A tryptophan on a β-strand, with a second tryptophan and a lysine nearby, offers a binder a broad aromatic surface on the target, an actinomycete protein of peptidase inhibitor family I36. The binder here is a nanobody. All structures and changes in binding described below are computational predictions, not experimental observations.

Target: MAATLAFAATPALASSGVKVSGWYDSCNGSSSPGCLYYSPNGTGGIYVSNKYISNLSGEEFVYGAGDGLPVRNNAASIGNNTTNCGSTTWVNINAGGDWNWTPSGRGGNLTSPGLRNNEASFDPKASCS

Starting nanobody: QVQLAETGGGLVQPGGARTLSCAASESITSFIAMGWYRQAPGKPRELVAEISRDDSTKYGDSLKGRFTISRDNAANTVNLQMNNLAPEDTALYYCNAIRLGSRGGYQYWGQGTQVTVSS

Computed backbone of the complex, before any changes:
Amino acid sequence: MAATLAFAATPALASSGVKVSGWYDSCNGSSSPGCLYYSPNGTGGIYVSNKYISNLSGEEFVYGAGDGLPVRNNAASIGNNTTNCGSTTWVNINAGGDWNWTPSGRGGNLTSPGLRNNEASFDPKASCS
Amino acid sequence: QVQLAETGGGLVQPGGARTLSCAASESITSFIAMGWYRQAPGKPRELVAEISRDDSTKYGDSLKGRFTISRDNAANTVNLQMNNLAPEDTALYYCNAIRLGSRGGYQYWGQGTQVTVSS
Repeated sequence: MAATLAFAATPALASSGVKVSGWYDSCNGSSSPGCLYYSPNGTGGIYVSNKYISNLSGEEFVYGAGDGLPVRNNAASIGNNTTNCGSTTWVNINAGGDWNWTPSGRGGNLTSPGLRNNEASFDPKASCS
Repeated sequence: QVQLAETGGGLVQPGGARTLSCAASESITSFIAMGWYRQAPGKPRELVAEISRDDSTKYGDSLKGRFTISRDNAANTVNLQMNNLAPEDTALYYCNAIRLGSRGGYQYWGQGTQVTVSS
């Protein structure tokens, strides 16, 4: 029973750790450390948060395309207004399943078909250094 | 504590060349990617080059093939060869390294090394 099972369980995962980064982002000048956008390229309605959201049900976009629509399963891009943290969104509640992240000060388009319009939890400060 | 140390900066004449080197306090094979960013006064920090663990590379749009990133696992360095330098390349050049955790990516930065291209 060699160590093969243990090694297979530990590899870093490209599908669960996809970095998305396409522009400098400030979450539309908000003081919040992170945000999700209804549209690609950091556009459209915005949802901001200063804390981990284990379940995006009940959260809504404001200001622009998608205003008033639920955030869950409707975000196309992510923004990070921190100086030292990665911001992350997951396909399932409770930080479950596949995920995209964006480095501090950046925004990125969520990868289709895995994450774009298929998000259930969000942490603007998921990985601080 | 991950520490990154840049060397190789300084004053260079237009058309000249420079090699920047980044040494890490941990094995560079432990990062999923390492790279170089630069920041000129009054401008945002921009990607210059990135090399992934699998040796794939990505370059900033404005470089026109003048820069080459490479990894030297034996020396534990990531190097940036810069050719045909112009005054527009004057900037503070930062080494960057990325490690994945269970919930997101961690970024580490060096202190930066100044490259100045004088007219």

Numbering runs sequentially along each chain, without an antibody scheme. The nanobody's third variable loop, CDR3, makes most of the starting contacts, with Ile98 and Leu100 resting on that tryptophan, target Trp101. Every replacement is in the nanobody, and each mutant is compared with the parent, the best design so far.

## Positions 100, 102 and 105

Valine in place of Leu100, phenylalanine in place of Ser102 and isoleucine in place of Gly105 are predicted to be very harmful. The parent's Leu100 lies against target Gly17, Trp99 and Trp101, and its Gly105 backbone hydrogen-bonds to target Ser127. The mutant has no reliable pose, leaving the cause open.

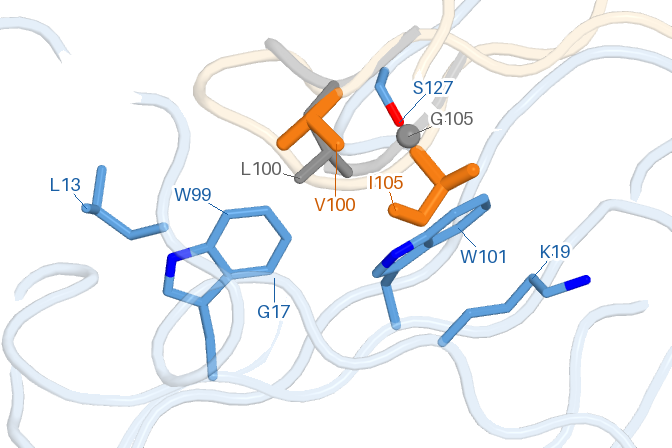
Val100 and Ile105 (orange) are overlaid on the parent's residues (gray), near target Gly17, Trp99, Trp101 and Ser127 (blue). The close-ups each come from a single predicted structure, whose polar contacts are dashed; the text counts only contacts that most of the models share.

## Positions 102 and 107

Arginine in place of Ser102, with glutamate in place of Gln107, is predicted to be helpful. Residue 102 only grazes target Trp99, before and after. Glu107 keeps the contact with target Pro103 and trades a backbone hydrogen bond to target Ser129 for packing on target Trp101 and salt bridges to target Lys19 and Arg106. This charge pairing probably outweighs the loss of nanobody Glu50's bridge to the same lysine. The mutant becomes the parent.

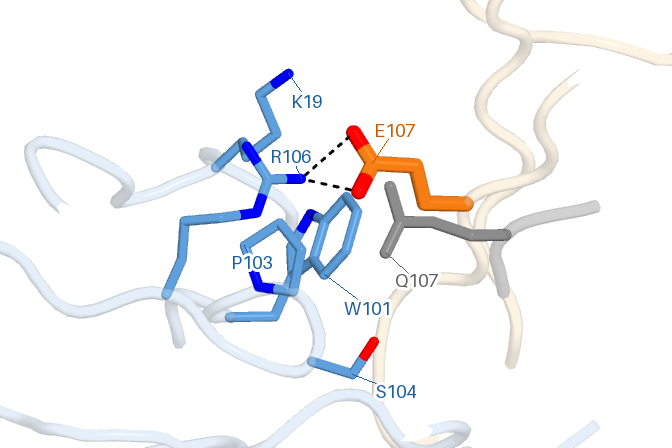
Glutamate replaces Gln107 beside target Lys19, Trp101, Pro103 and Arg106.

## Positions 105 and 106

Leucine in place of Gly105 and valine in place of Tyr106 are predicted to be severely harmful. Both original residues touch target Ser127, through a backbone bond and packing respectively. The mutant cannot be placed with confidence.

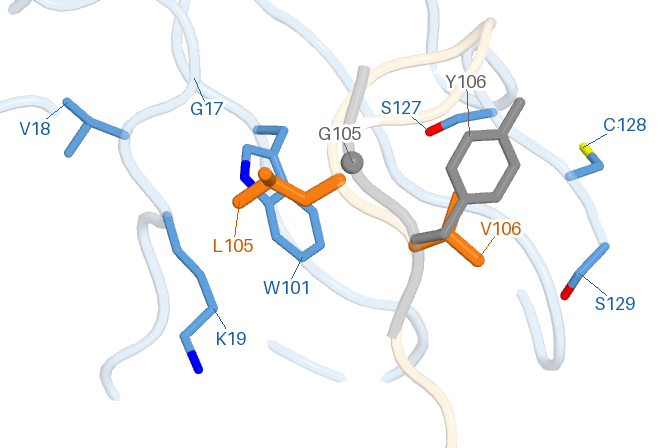
Leu105 and Val106 are overlaid on the parent's pose near target Trp101 and Ser127.

## An acid at 105

Great harm is also predicted for glutamate in place of Gly105 with isoleucine in place of Tyr106. No dependable pose emerges. The loop beside target Ser127 may accommodate a charged side chain no better than a hydrophobic one.

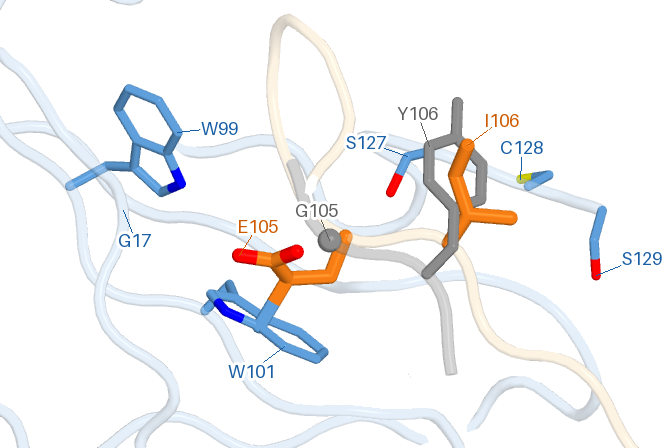
Glu105 and Ile106 appear with target Trp101, Ser127 and Cys128.

## Positions 98, 103 and 104

Valine in place of Ile98, tyrosine in place of Arg103 and serine in place of Gly104 are predicted to be very harmful. Val98 keeps target Trp101 but loses target Lys19, while Ser104 gains hydrogen bonds to target Thr88 and Ser127. The likeliest cost lies at 103. Arginine bonds through the backbone to target Thr88, lies against target Trp90 and pairs with target Asp123, whereas the uncharged tyrosine only skims the surface.

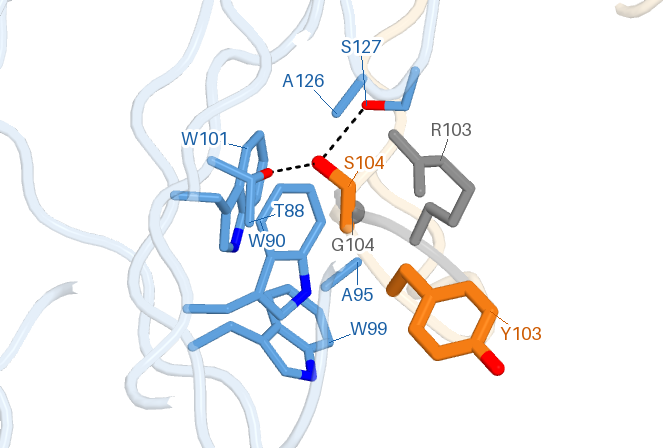
Tyr103 and Ser104 are shown with target Thr88, Trp90 and Ser127.

## Positions 100, 105 and 107

With tyrosine in place of Leu100, serine in place of Gly105 and leucine in place of Glu107, the predicted effect is strongly harmful. Leucine cannot form glutamate's bridges to target Lys19 and Arg106, although without a trustworthy pose its share of the damage is unknown.

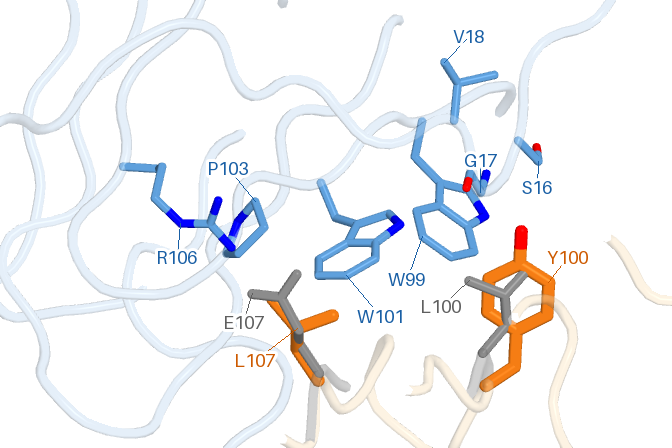
Tyr100 and Leu107 are overlaid on the parent's pose near target Gly17, Trp101 and Arg106.

## Two serines

Serine in place of both Gly105 and Tyr106 is predicted to be very harmful. The ring that rests on target Ser127 is removed, and the pose becomes uncertain. Small polar residues thus fare poorly here too.

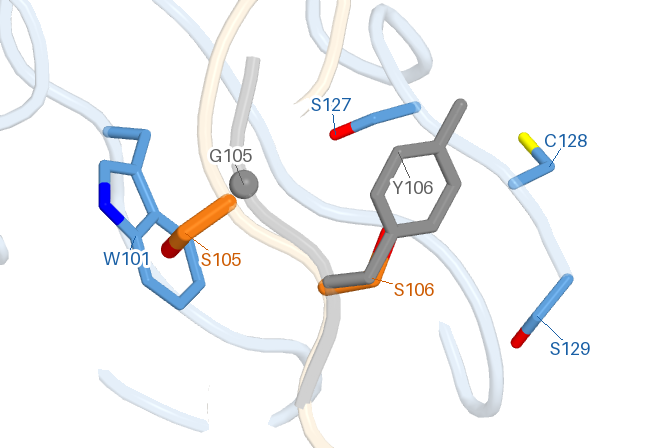
Ser105 and Ser106 are overlaid on the parent's pose beside target Ser127 and Cys128.

## Positions 98 and 106

Threonine in place of Ile98 and leucine in place of Tyr106 are predicted to be helpful. Thr98 stays on target Trp101 but leaves target Lys19. Leu106 extends its packing from target Ser127 to Cys128 and Ser129, suggesting a better fit along this stretch. Nanobody Arg103 gains contact with target Ala126, while Gly105 loses its backbone bond. Both replacements are carried forward, and neither can be credited alone.

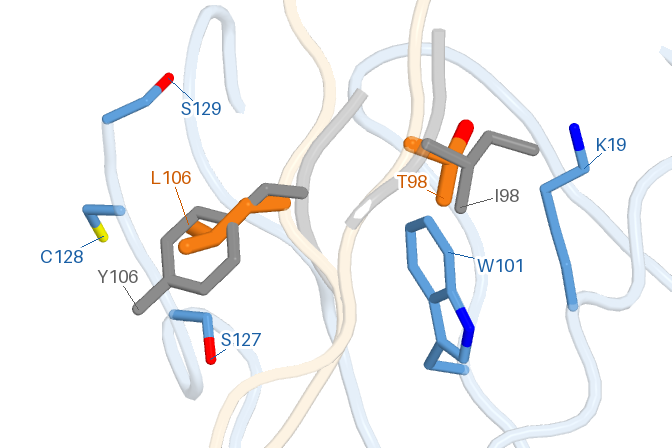
Thr98 and Leu106 appear with target Lys19, Trp101 and Ser127 through Ser129.

## Positions 100 and 105

Phenylalanine in place of Leu100, with serine in place of Gly105, is predicted to be highly harmful. The parent's leucine fits against target Gly17 and Trp101, while its glycine only brushes the target. Added bulk may disturb the loop, but there is no reliable pose to confirm this.

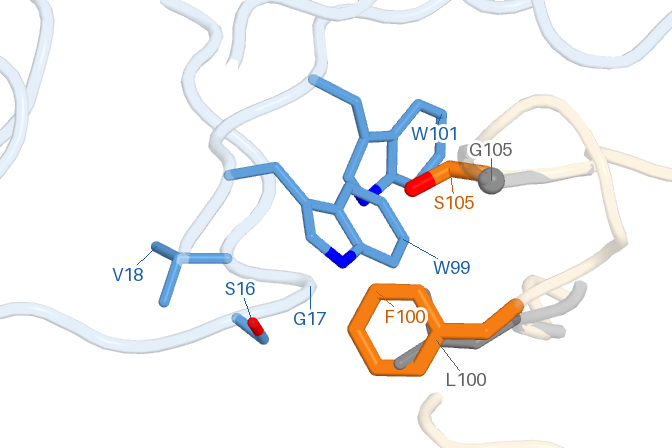
Phe100 and Ser105 are overlaid on the parent's pose near target Gly17, Trp99 and Trp101.

## Positions 100 and 103

Methionine in place of Leu100 and glycine in place of Arg103 are predicted to be very harmful. The mutant finds no convincing placement, plausibly because glycine has nothing to lay against target Trp90 or pair with target Asp123.

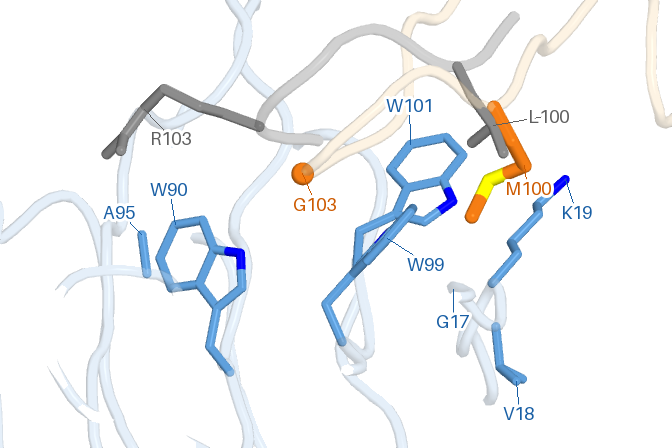
Met100 and Gly103 are shown with target Gly17, Trp90 and Trp101.

## Positions 32, 33 and 53

Threonine in place of Ile32 and aspartate in place of Ala33 in CDR1, with glutamine in place of Arg53 in CDR2, are predicted to be helpful. Positions 32 and 53 make no lasting target contact before or after. Asp33 forms a salt bridge to target Lys19 that alanine cannot, making it the likeliest contributor. Nanobody Thr98 now hydrogen-bonds to that lysine, and Glu107 gains a backbone bond to target Ser129. All three replacements enter the parent.

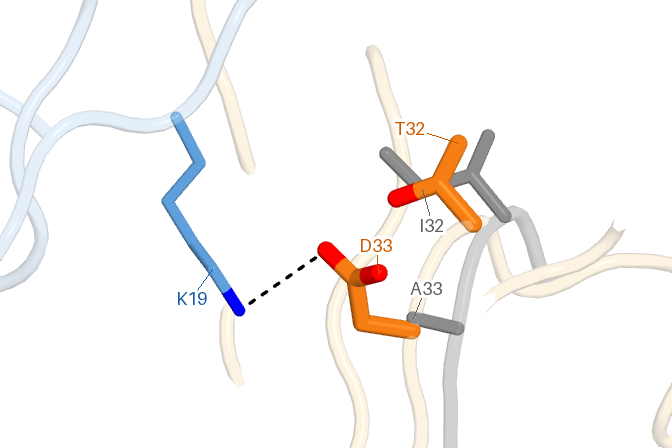
Thr32 and Asp33 are shown with target Lys19.

## Positions 104, 105 and 107

Histidine in place of Gly104, threonine in place of Gly105 and glutamine in place of Glu107 are predicted to be severely harmful. The loop gives up two flexible glycines and the charge that pairs with target Arg106, and its position is left unresolved.

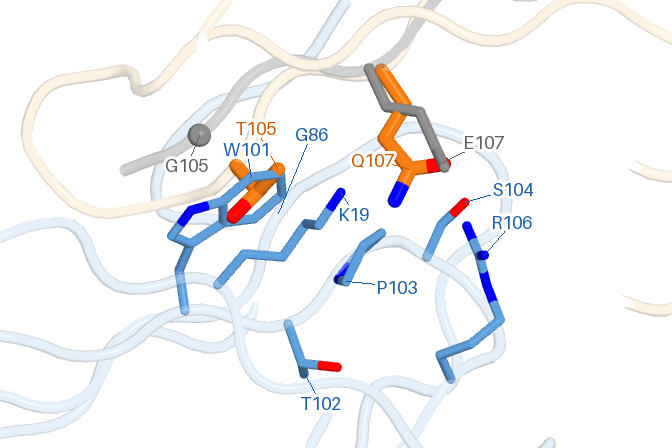
Thr105 and Gln107 are overlaid on the parent's pose near target Trp101, Pro103 and Arg106.

## Positions 104 and 105

Leucine in place of Gly104 and threonine in place of Gly105 are predicted to be very harmful, even with Glu107 retained. No credible pose results. Since both glycines touch the target only lightly, their value may lie in permitting a tight backbone turn.

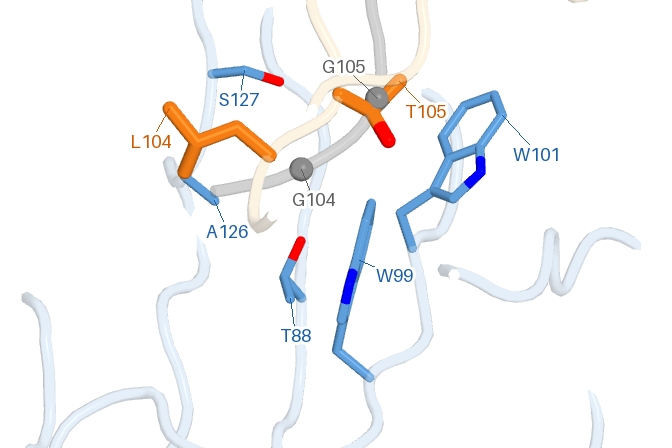
Leu104 and Thr105 appear with target Thr88, Trp99 and Ser127.

## Alanine at 105, tyrosine at 106

For alanine in place of Gly105 with tyrosine in place of Leu106, the predicted effect is strongly harmful. The local contacts do not explain it: Ala105 gains packing on target Trp101 and a backbone bond to target Ser127, and Tyr106 covers target Ser127 and Cys128. Farther away, however, nanobody Asp33 and Thr98 lose their bonds to target Lys19, and Leu100 leaves target Trp99, suggesting a shift across the interface.

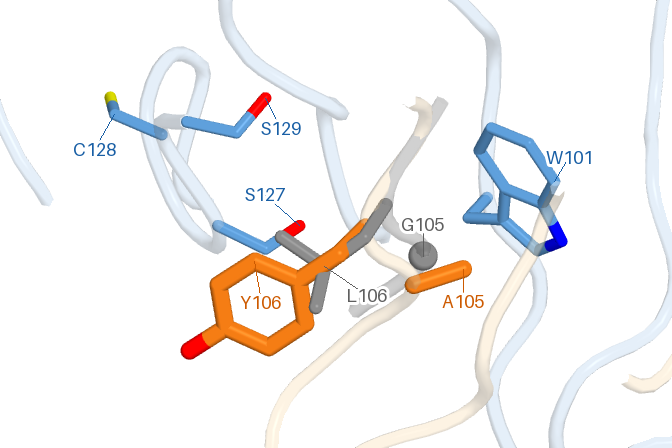
Ala105 and Tyr106 are shown with target Trp101, Ser127 and Cys128.

## Positions 103 and 107

Tyrosine in place of Arg103 and lysine in place of Glu107 are predicted to be very harmful. Target Asp123 loses its positive partner, and target Arg106 would face a like charge. That reading rests on the parent's contacts, as the mutant's pose is uncertain.

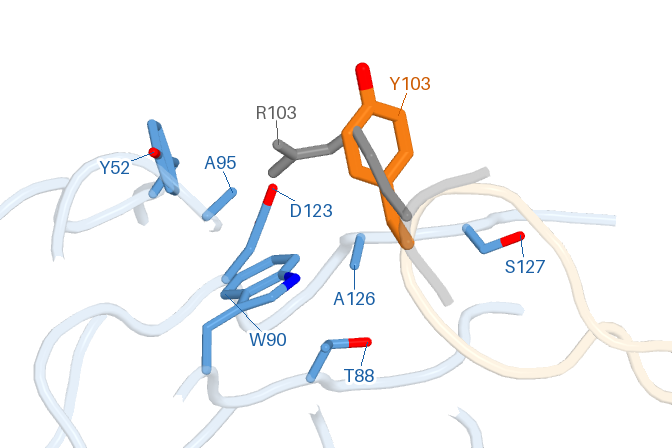
Tyr103 is overlaid on the parent's pose near target Thr88, Trp90 and Asp123.

## Two threonines

Threonine in place of both Gly105 and Leu106 is predicted to be highly harmful. No reliable pose remains. Branching near the backbone may stiffen the loop, and threonine may fall short of leucine's reach to target Ser127 and Ser129.

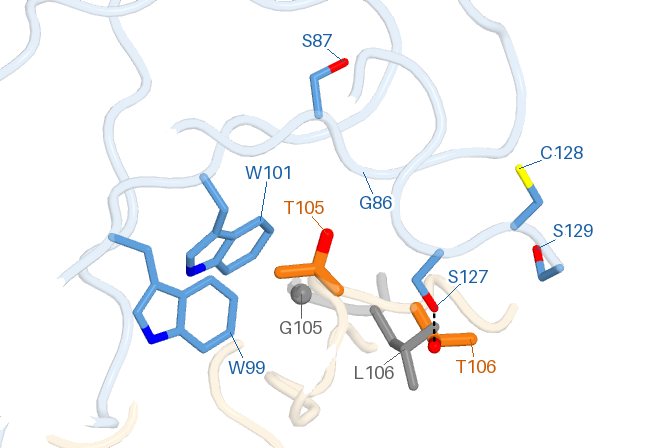
Thr105 and Thr106 appear with target Trp101, Ser127 and Ser129.

## Positions 33 and 100

Glycine in place of Asp33 and isoleucine in place of Leu100 are predicted to be very harmful. Target Lys19 loses its bonds to nanobody residues 33 and 98, and Ile100 keeps target Trp99 but loses target Gly17. Nanobody Glu107 picks up the lysine while dropping its bond to target Ser129, which apparently does not compensate.

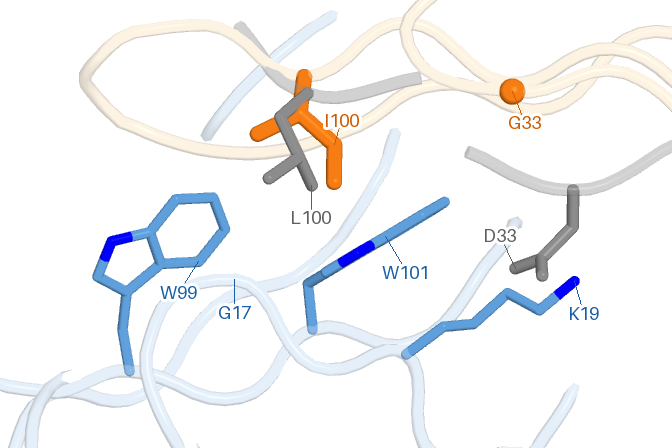
Gly33 and Ile100 are shown with target Gly17, Lys19 and Trp99.

## What the target wants

The best design combines Thr32, Asp33, Gln53, Thr98, Arg102, Leu106 and Glu107. Its interface is confidently modelled, and it is predicted to be far better than the start.

Final nanobody: QVQLAETGGGLVQPGGARTLSCAASESITSFTDMGWYRQAPGKPRELVAEISQDDSTKYGDSLKGRFTISRDNAANTVNLQMNNLAPEDTALYYCNATRLGRRGGLEYWGQGTQVTVSS

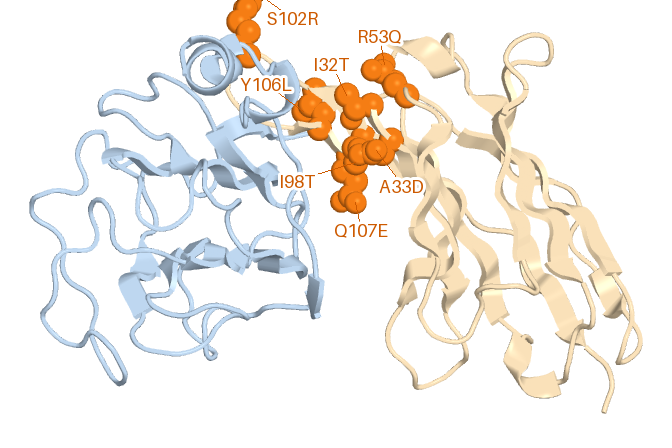
The final complex shows the target in pale blue and the nanobody in pale orange, with changed side chains as orange spheres.

The predictions favor complementary charges around a hydrophobic patch. Target Lys19 is met by the nanobody's acidic Asp33 and Glu50 and polar Thr98, target Arg106 by Glu107, and target Asp123 and Trp90 by Arg103. Thr98 also covers target Trp101, while leucines at nanobody positions 100 and 106 pack against target Trp99 and Ser127 respectively. Framework Arg45 keeps a backbone bond to target Tyr24.

They disfavor removing the nanobody's charges at 33, 103 or 107, exchanging Leu100, or adding side chains at Gly104 and especially Gly105, where every mutant tried fares far worse. Because no replacement is tested alone, these preferences remain inferences from combinations.